# Minibinder substitutions against a DUF402 domain-containing protein

The target is a DUF402 domain-containing protein from Actinomycetes.

Target sequence: MTFWIPGTEILWCYGDPGSDWVTPMRVVRDDPEALVAWLPMGTPVRKLVRGDGQELRAVMAERFTAPRRQVLGTWTGSSVLRIYRPGEGWSSWAFFDGVSGQFEGWYLNVEEPHRRGPRETRSRDQVVDLWVEPTGEIVRKDVDELELAVAQGRYTQQQADELMITLAAAERAVLAGGSPFDQGWEAFAPDPSWPTPTLP

Starting binder: MLEEYEDYLLVIYRVPLERVDAESLSALVSEAKAIVRALGDGYIYHPFEEDNLILVPDPNDPNYYFLSVKFERRKR

Predicted structure:
């Protein structure tokens, strides 16, 4: 595998081309242990929204069946360091306040193994995740969303059971306190010469 | 303005159109976090949630938008 050098601009994508979330990001580190990339506040992104563009008060009965469309947006509120370690069933995202840069916690996104192109990494996210407060407190999303996904046909029960195993592994990784949580990423600051990434 | 619900809290801002940009909106998000933190540790901002930031036009004035910043109640 060829690794990207620090400062390389890549696309970090979830889903299939044409119906994916696409975030351009700046590579911080890429080696056999991990891909680390930076998404600053202000970055143009291509994201998915419900077909009417209004997600407020979305009917839960249609959460996993409603059509989605791509729109251009701007990453707002936060800046994010995304870390993918090959062989794990998740990536770990360090969130920073978009103005002050203060570290706000870790989000662990359960997702498929990544596939790479020349300037992209691609996965598919799942409906389960973890949030970890700066204090170390783990907040786990209710399993109701996973149960709803099964009821609406997004997953079989066997797939949902496997996702719960992966989620438990992610939780154990957090509690163990190893990589990437012990590498000081909470203090990360981007190279000031790096321009905001752009969409092609 | 604060709107409290059983499972979440919204901090809502009326934003003039010329301030609908990433830096200005992010400053309001930072302010909302500070306001809610001052209420105690009963709420969590989840920056990864699809609906944690909602920006919709003011139906009564096209020069304004409403920004809603959502905080979920911590389950204890």
């Amino acid at each position: 595998m060829t690794f990207w050098i620090p400062g390389t601009e890549i696309l970090w994508c979830y889903g299939d081309p044409g119906s994916d979330w696409v975030t351009p990001m700046r590579v911080v580190r890429d080696d056999p242990e991990a891909l680390v990339a930076w998404l600053p506040m202000g970055t143009p992104v291509r994201k998915l929204v419900r077909g009417d563009g209004q997600e407020l008060r979305a009917v839960m009965a249609e959460r996993f069946t409603a059509p989605r469309r791509q729109v251009l947006g701007t990453w707002t509120g936060s800046s994010v360091l995304r870390i993918y370690r090959p062989g794990e069933g998740w990536s770990s995202w360090a969130f920073f306040d978009g103005v002050s840069g203060q570290f706000e916690g870790w989000y662990l996104n359960v997702e498929e193994p990544h596939r790479r192109g020349p300037r992209e990494t691609r996965s598919r996210d799942q409906v389960v995740d973890l949030w970890v407060e700066p204090t170390g407190e783990i907040v786990r999303k209710d399993v109701d969303e996973l149960e709803l996904a099964v009821a609406q046909g997004r997953y079989t029960q066997q797939q949902a059971d496997e996702l719960m195993i992966t989620l438990a592994a992610a939780e154990r990784a957090v509690l163990a306190g190893g990589s990437p949580f012990d590498q000081g990423w909470e203090a990360f600051a981007p190279d000031p010469s790096w321009p905001t990434p752009t969409l092609p | 303005m604060l709107e409290e619900y059983e499972d979440y809290l919204l901090v809502i801002y009326r934003v003039p159109l010329e301030r609908v940009d990433a830096e200005s909106l992010s400053a309001l998000v930072s302010e909302a976090k500070a306001i809610v933190r001052a209420l105690g540790d009963g709420y969590i901002y989840h920056p990864f949630e699809e609906d944690n930031l909602i920006l919709v036009p003011d139906p009564n004035d096209p020069n304004y938008y409403f920004l809603s910043v959502k905080f979920e109640r911590r389950k204890r």

All structures and outcomes here are computed predictions, not measurements.

## S26Q/R74K

In the starting design, the first baseline, binder Ser26 in helix 1 rests against target Met41 and hydrogen-bonds to the Gly77 backbone. Binder Arg74, in strand 4, forms salt bridges with target Glu133 and Glu137. The S26Q/R74K variant is predicted to be a far weaker binder than the baseline. It docks differently, and neither new residue holds a contact. Glutamine may be too long for serine's close approach, and lysine may bridge carboxylates less well than arginine, but the effects cannot be separated.

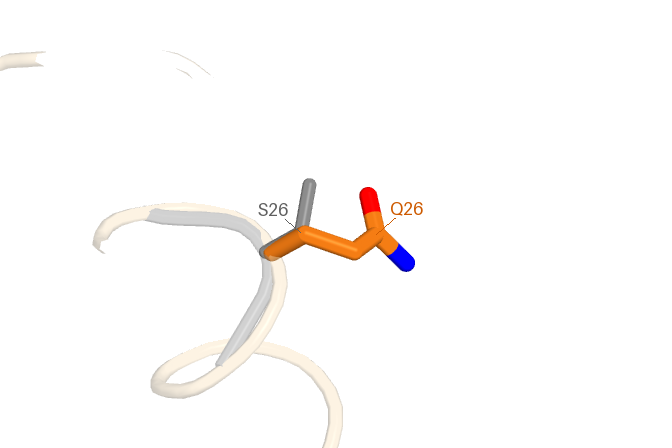
S26Q, with the old binder overlaid on the new pose; in close-ups, old side chains are gray, new ones orange and any target residues blue. Throughout, dashed lines are the polar contacts of just the one model drawn; a bond that most other predictions lack is treated as absent in the text.

## A27L/H46N/I54K

Binder Ala27 (helix 1) and Ile54 (strand 3) graze target Val99 and Glu55, respectively, while loop residue His46 lies against target Trp131. Relative to the baseline, A27L/H46N/I54K sharply lowers predicted affinity. The binder sits differently, with none of these positions engaged. Losing the ring against Trp131 is one plausible cause.

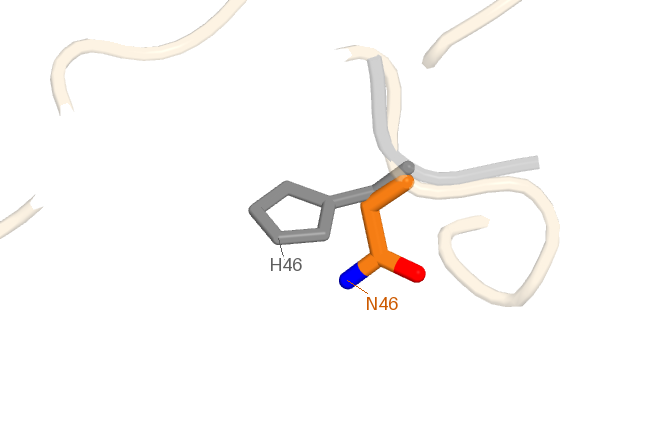
H46N, with the old binder overlaid on the new pose.

## E49K/L53E/I54E

Binder loop residue Glu49 pairs with target Lys141; in strand 3, Leu53 rests on target Thr76 and Ile54 brushes target Glu55. Should E49K/L53E/I54E be made, recognition of the target is expected to deteriorate. Lys49 finds target Asp142 and Glu53 hydrogen-bonds to Thr76, but Lys49 also lies near Lys141, and Glu54 near Glu55. These like charges probably outweigh the gains.

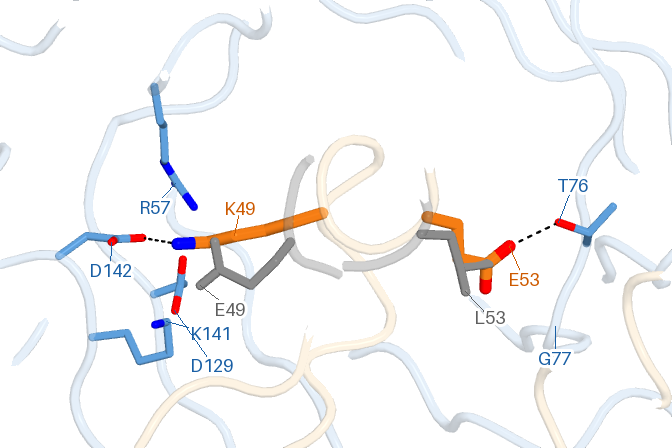
E49K and L53E, with target Arg57, Thr76, Lys141 and Asp142.

## A27G/R74Y

Binder Ala27 lightly touches target Val99, and Arg74 bridges target Glu133 and Glu137. The A27G/R74Y design is modelled as a much weaker binder than the baseline. In a shifted pose, Tyr74 lies against target Val139 and Lys141, and binder Phe48 leaves target Tyr107. The new packing seems a poor exchange for salt bridges, although glycine may also loosen helix 1.

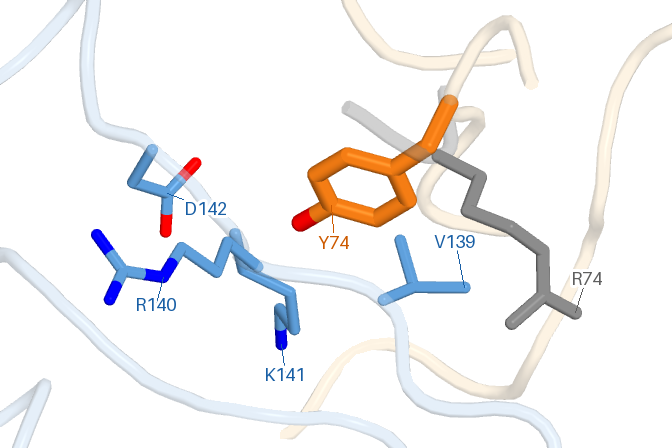
R74Y near target Val139, Arg140, Lys141 and Asp142, with the old binder overlaid on the new pose.

## R74S

This substitution changes only binder Arg74, the partner of target Glu133 and Glu137. Against the baseline, R74S greatly lowers computed affinity. Serine makes no lasting contact, and the binder adopts another pose. The loss traces to position 74 alone, suggesting that arginine's reach and charge anchor strand 4 to the acidic pair.

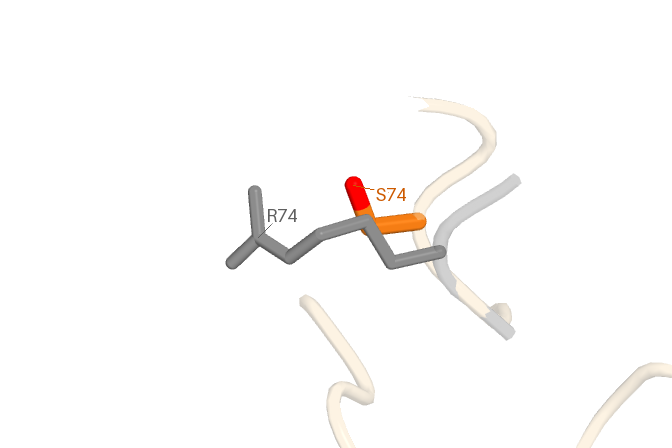
R74S, with the old binder overlaid on the new pose.

## E50D/D51G

In the binder's loop, Glu50 pairs with target Arg68, while Asp51 has no stable partner. With E50D/D51G, recognition is predicted to improve, and this design becomes the baseline. Asp50 forms a salt bridge with target Arg57, despite lying near target Glu55, which Gly51 grazes. Binder His46 and Glu72 both gain target Lys141, while binder Ile44 leaves target Val139. A shorter acid beside a flexible glycine may let the loop settle better, though neither can be credited alone.

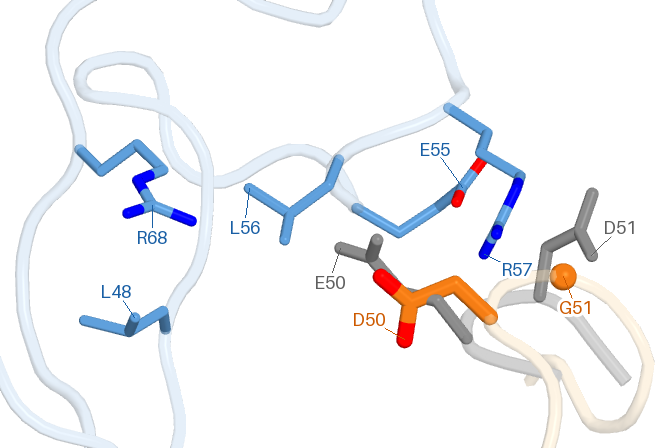
E50D and D51G, with target Glu55, Arg57 and Arg68.

## F48Y

In the baseline, binder loop residue Phe48 sits among target Trp21, Trp75, Trp93, Phe95 and Tyr107. The F48Y variant is predicted to be a stronger binder and is carried forward. Tyr48 keeps Phe95 and Tyr107 and exchanges the others for target Trp131 and Lys141, while binder Glu49 gains a salt bridge to target Arg57. The hydroxyl may favor a position nearer the polar rim of this aromatic patch while preserving ring packing.

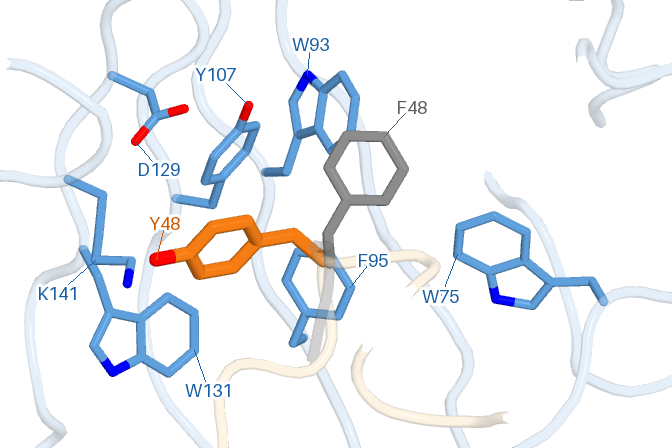
F48Y, with target Phe95, Tyr107, Asp129, Trp131 and Lys141.

## H46F

Binder His46 now lies against target Trp131 and Lys141. Compared with the baseline, H46F sharply lowers predicted affinity. The binder docks differently, leaving Phe46 without a steady partner. Histidine's polarity or smaller size may matter in this sequence, but the contacts do not establish why.

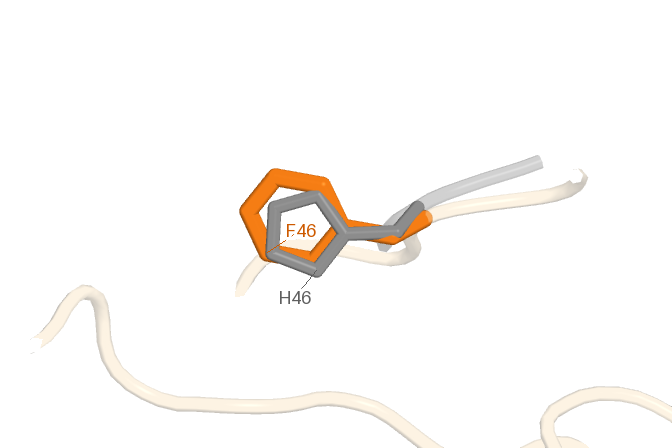
H46F, with the old binder overlaid on the new pose.

## E6P/E23T/H46F

Binder Glu6, in a loop, has no regular target contact; Glu23, in helix 1, skims target Met41 and Val99; and His46 meets target Trp131 and Lys141. Should E6P/E23T/H46F be made, recognition is expected to improve, so all three substitutions join the baseline.

Phe46 covers target Trp131, Val139 and Lys141, a surface suited to a nonpolar ring, and binder Leu25 gains packing against target Thr76. Since H46F alone fares so poorly, E6P, E23T or both must alter how it is accommodated. Their contacts are unchanged and offer no explanation, though an effect on backbone shape is possible.

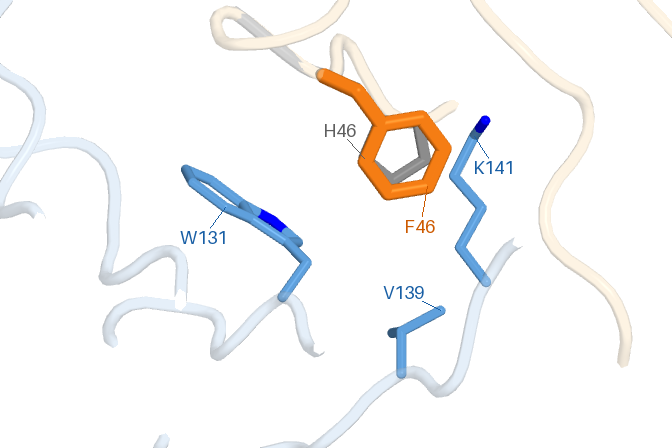
H46F, with target Trp131, Val139 and Lys141.

## L25D/Y48R

Binder Leu25, in helix 1, rests on target Thr76, and Tyr48 on target Phe95, Tyr107 and Trp131. The L25D/Y48R variant is computed to bind far more weakly than the baseline. The pose shifts, with Asp25 only brushing Thr76 and Arg48 only brushing target Trp75 and Phe95. Both substitutions put charge where nonpolar packing seems to be preferred.

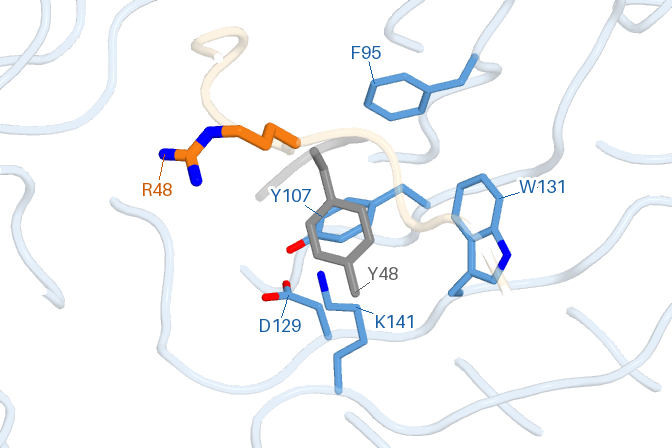
Y48R, with target Phe95, Tyr107, Asp129 and Trp131.

## F46Q/Y48F

Binder Phe46 and Tyr48 together cover target Phe95, Tyr107, Trp131, Val139 and Lys141. Relative to the baseline, F46Q/Y48F greatly reduces modelled affinity. In a shifted pose, Gln46 retains Trp131 and Lys141 but loses Val139, and Phe48 scarcely reaches Phe95. Removing one ring and the other's hydroxyl probably unseats the loop.

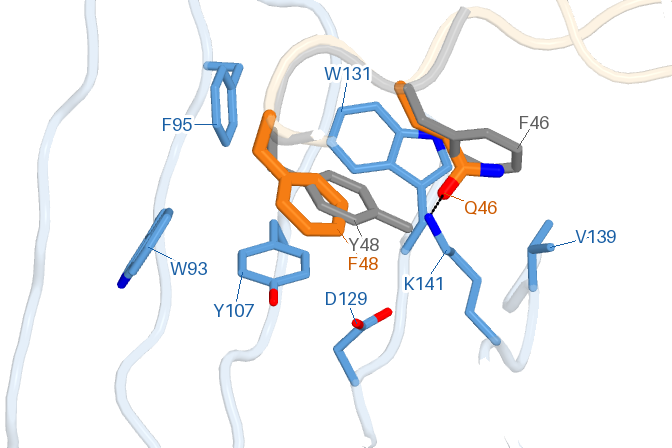
F46Q and Y48F, with target Phe95, Tyr107, Trp131 and Val139.

## F46E/E49D

Binder Phe46 contacts target Trp131, Val139 and Lys141, while Glu49 bridges target Arg57 and Lys141, close to Asp142. With F46E/E49D, recognition is predicted to deteriorate severely. No reliable pose emerges, so any explanation is tentative: an acid may suit Trp131 poorly, and aspartate may be too short for both salt bridges.

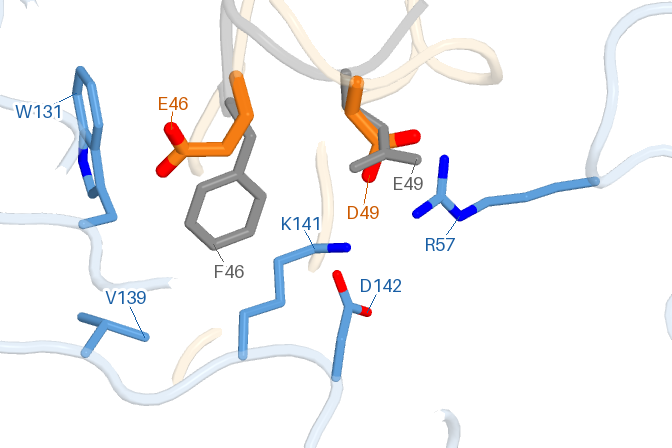
F46E and E49D overlaid on the earlier design's pose, with target Arg57, Trp131, Val139 and Lys141.

## L25E/Y48F/R74L

Binder Leu25 touches target Thr76, Tyr48 occupies the target's aromatic patch, and Arg74 pairs with target Glu133 and Glu137. The L25E/Y48F/R74L design is predicted to be a weaker binder than the baseline. The pose shifts, Glu25 disengages, and binder Ser26 loses target Met41 and Gly77. However, Phe48 nestles among target Trp75, Trp93, Phe95 and Tyr107, and Leu74 finds target Trp131 and Val139. This packing may partly offset the missing salt bridges.

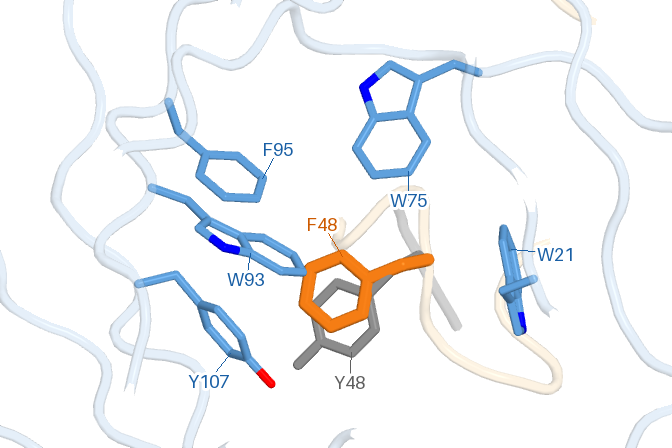
Y48F near target Trp75, Trp93, Phe95 and Tyr107, with the old binder overlaid on the new pose.

## S26H/K33R/Y48I

On the binder's helix 1, Ser26 meets target Met41 and Gly77, and Lys33 bridges target Asp97 and Glu104; in its loop, Tyr48 lies on the aromatic patch. Against the baseline, S26H/K33R/Y48I steeply lowers predicted affinity. In a shifted pose, His26 loses the Gly77 hydrogen bond, while Arg33 gains one but gives up the Glu104 salt bridge. Ile48 merely grazes target Gly77 and Phe95. A branched side chain probably replaces the flat ring poorly, although the helix substitutions may contribute.

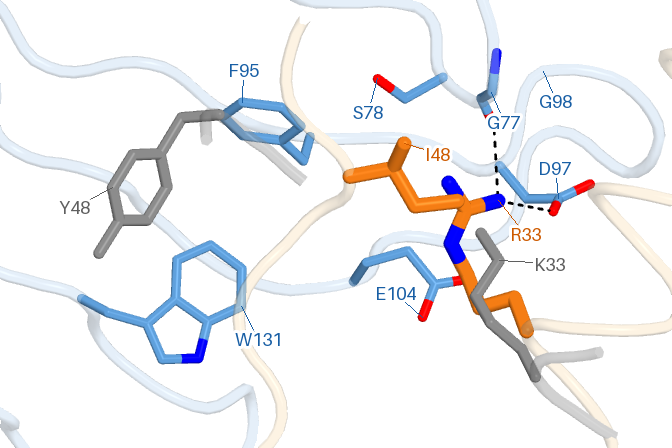
K33R and Y48I, with target Gly77, Phe95, Asp97 and Glu104.

## F46D

This substitution changes only binder Phe46, which covers target Trp131, Val139 and Lys141. Should F46D be made, recognition is expected to deteriorate severely. The binder cannot be placed with confidence. Even with Lys141 nearby, a short carboxylate is probably costly to bury and offers little surface for packing.

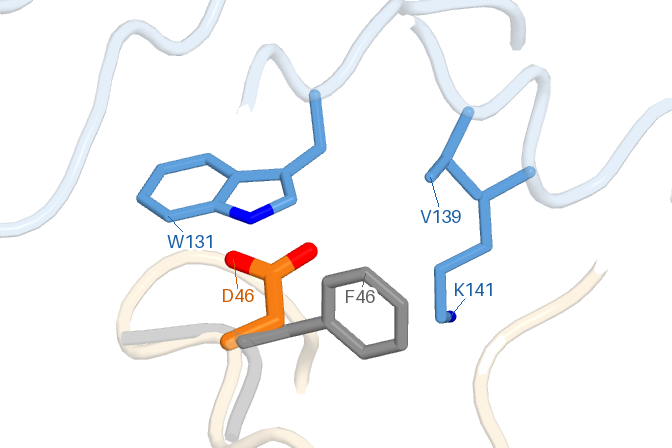
F46D overlaid on the earlier design's pose, with target Trp131, Val139 and Lys141.

## F46R/Y48W

Binder Phe46 and Tyr48 share target Trp131, the former also reaching Val139 and Lys141, the latter Phe95 and Tyr107. The F46R/Y48W variant is modelled as a far weaker binder than the baseline. Arg46 keeps Trp131 and pairs with target Asp129, but Trp48 only skims target Arg57 and Phe95, and binder Asp50 loses its baseline salt bridge to target Lys47. The larger ring may fit poorly, and the new charge pair apparently cannot compensate.

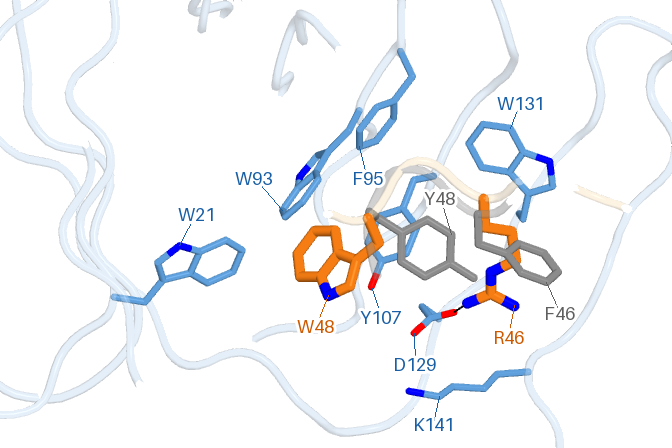
F46R and Y48W, with target Phe95, Tyr107, Asp129 and Trp131.

## E6P/E23T/H46F/F48Y/E50D/D51G

The best design carries these substitutions. Its interface is modelled with confidence, and it is predicted to bind far better than the starting binder.

Final binder: MLEEYPDYLLVIYRVPLERVDATSLSALVSEAKAIVRALGDGYIYFPYEDGNLILVPDPNDPNYYFLSVKFERRKR

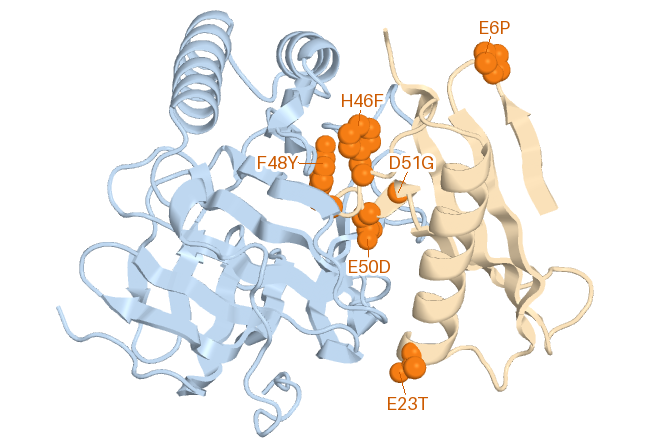
The final complex, with the target pale blue, the binder pale orange and side chains that differ from the start as orange spheres.

## What this target wants from a binder

The predictions favor a binder loop that presents rings to target Phe95, Tyr107 and Trp131, using Phe46, Pro47 and Tyr48. Tyrosine outperforms phenylalanine at 48 in a direct comparison, whereas phenylalanine at 46 is favored over histidine only in the company of E6P/E23T.

Complementary charges surround this core. Binder Arg74 pairs with target Glu133 and Glu137, binder Glu49 with target Arg57 and Lys141, and binder Glu72 also with Lys141. Binder Asp50, beside Gly51, ends up paired with target Lys47.

Helix 1 supplies another patch, though its positions are never varied alone. A small Ser26 hydrogen-bonds to the backbone of target Gly77, Ser30 bonds to target Asp97, and Lys33 bridges target Asp97 and Glu104. Binder Leu25, together with Leu53 from strand 3, covers target Thr76.

The predictions most clearly disfavor aspartate at 46 and serine at 74. Combined substitutions also argue against other replacements of Arg74, charged or amide side chains at 46, nonaromatic or bulkier ones at 48, acids at 25, and like charges facing target Glu55 or Lys141.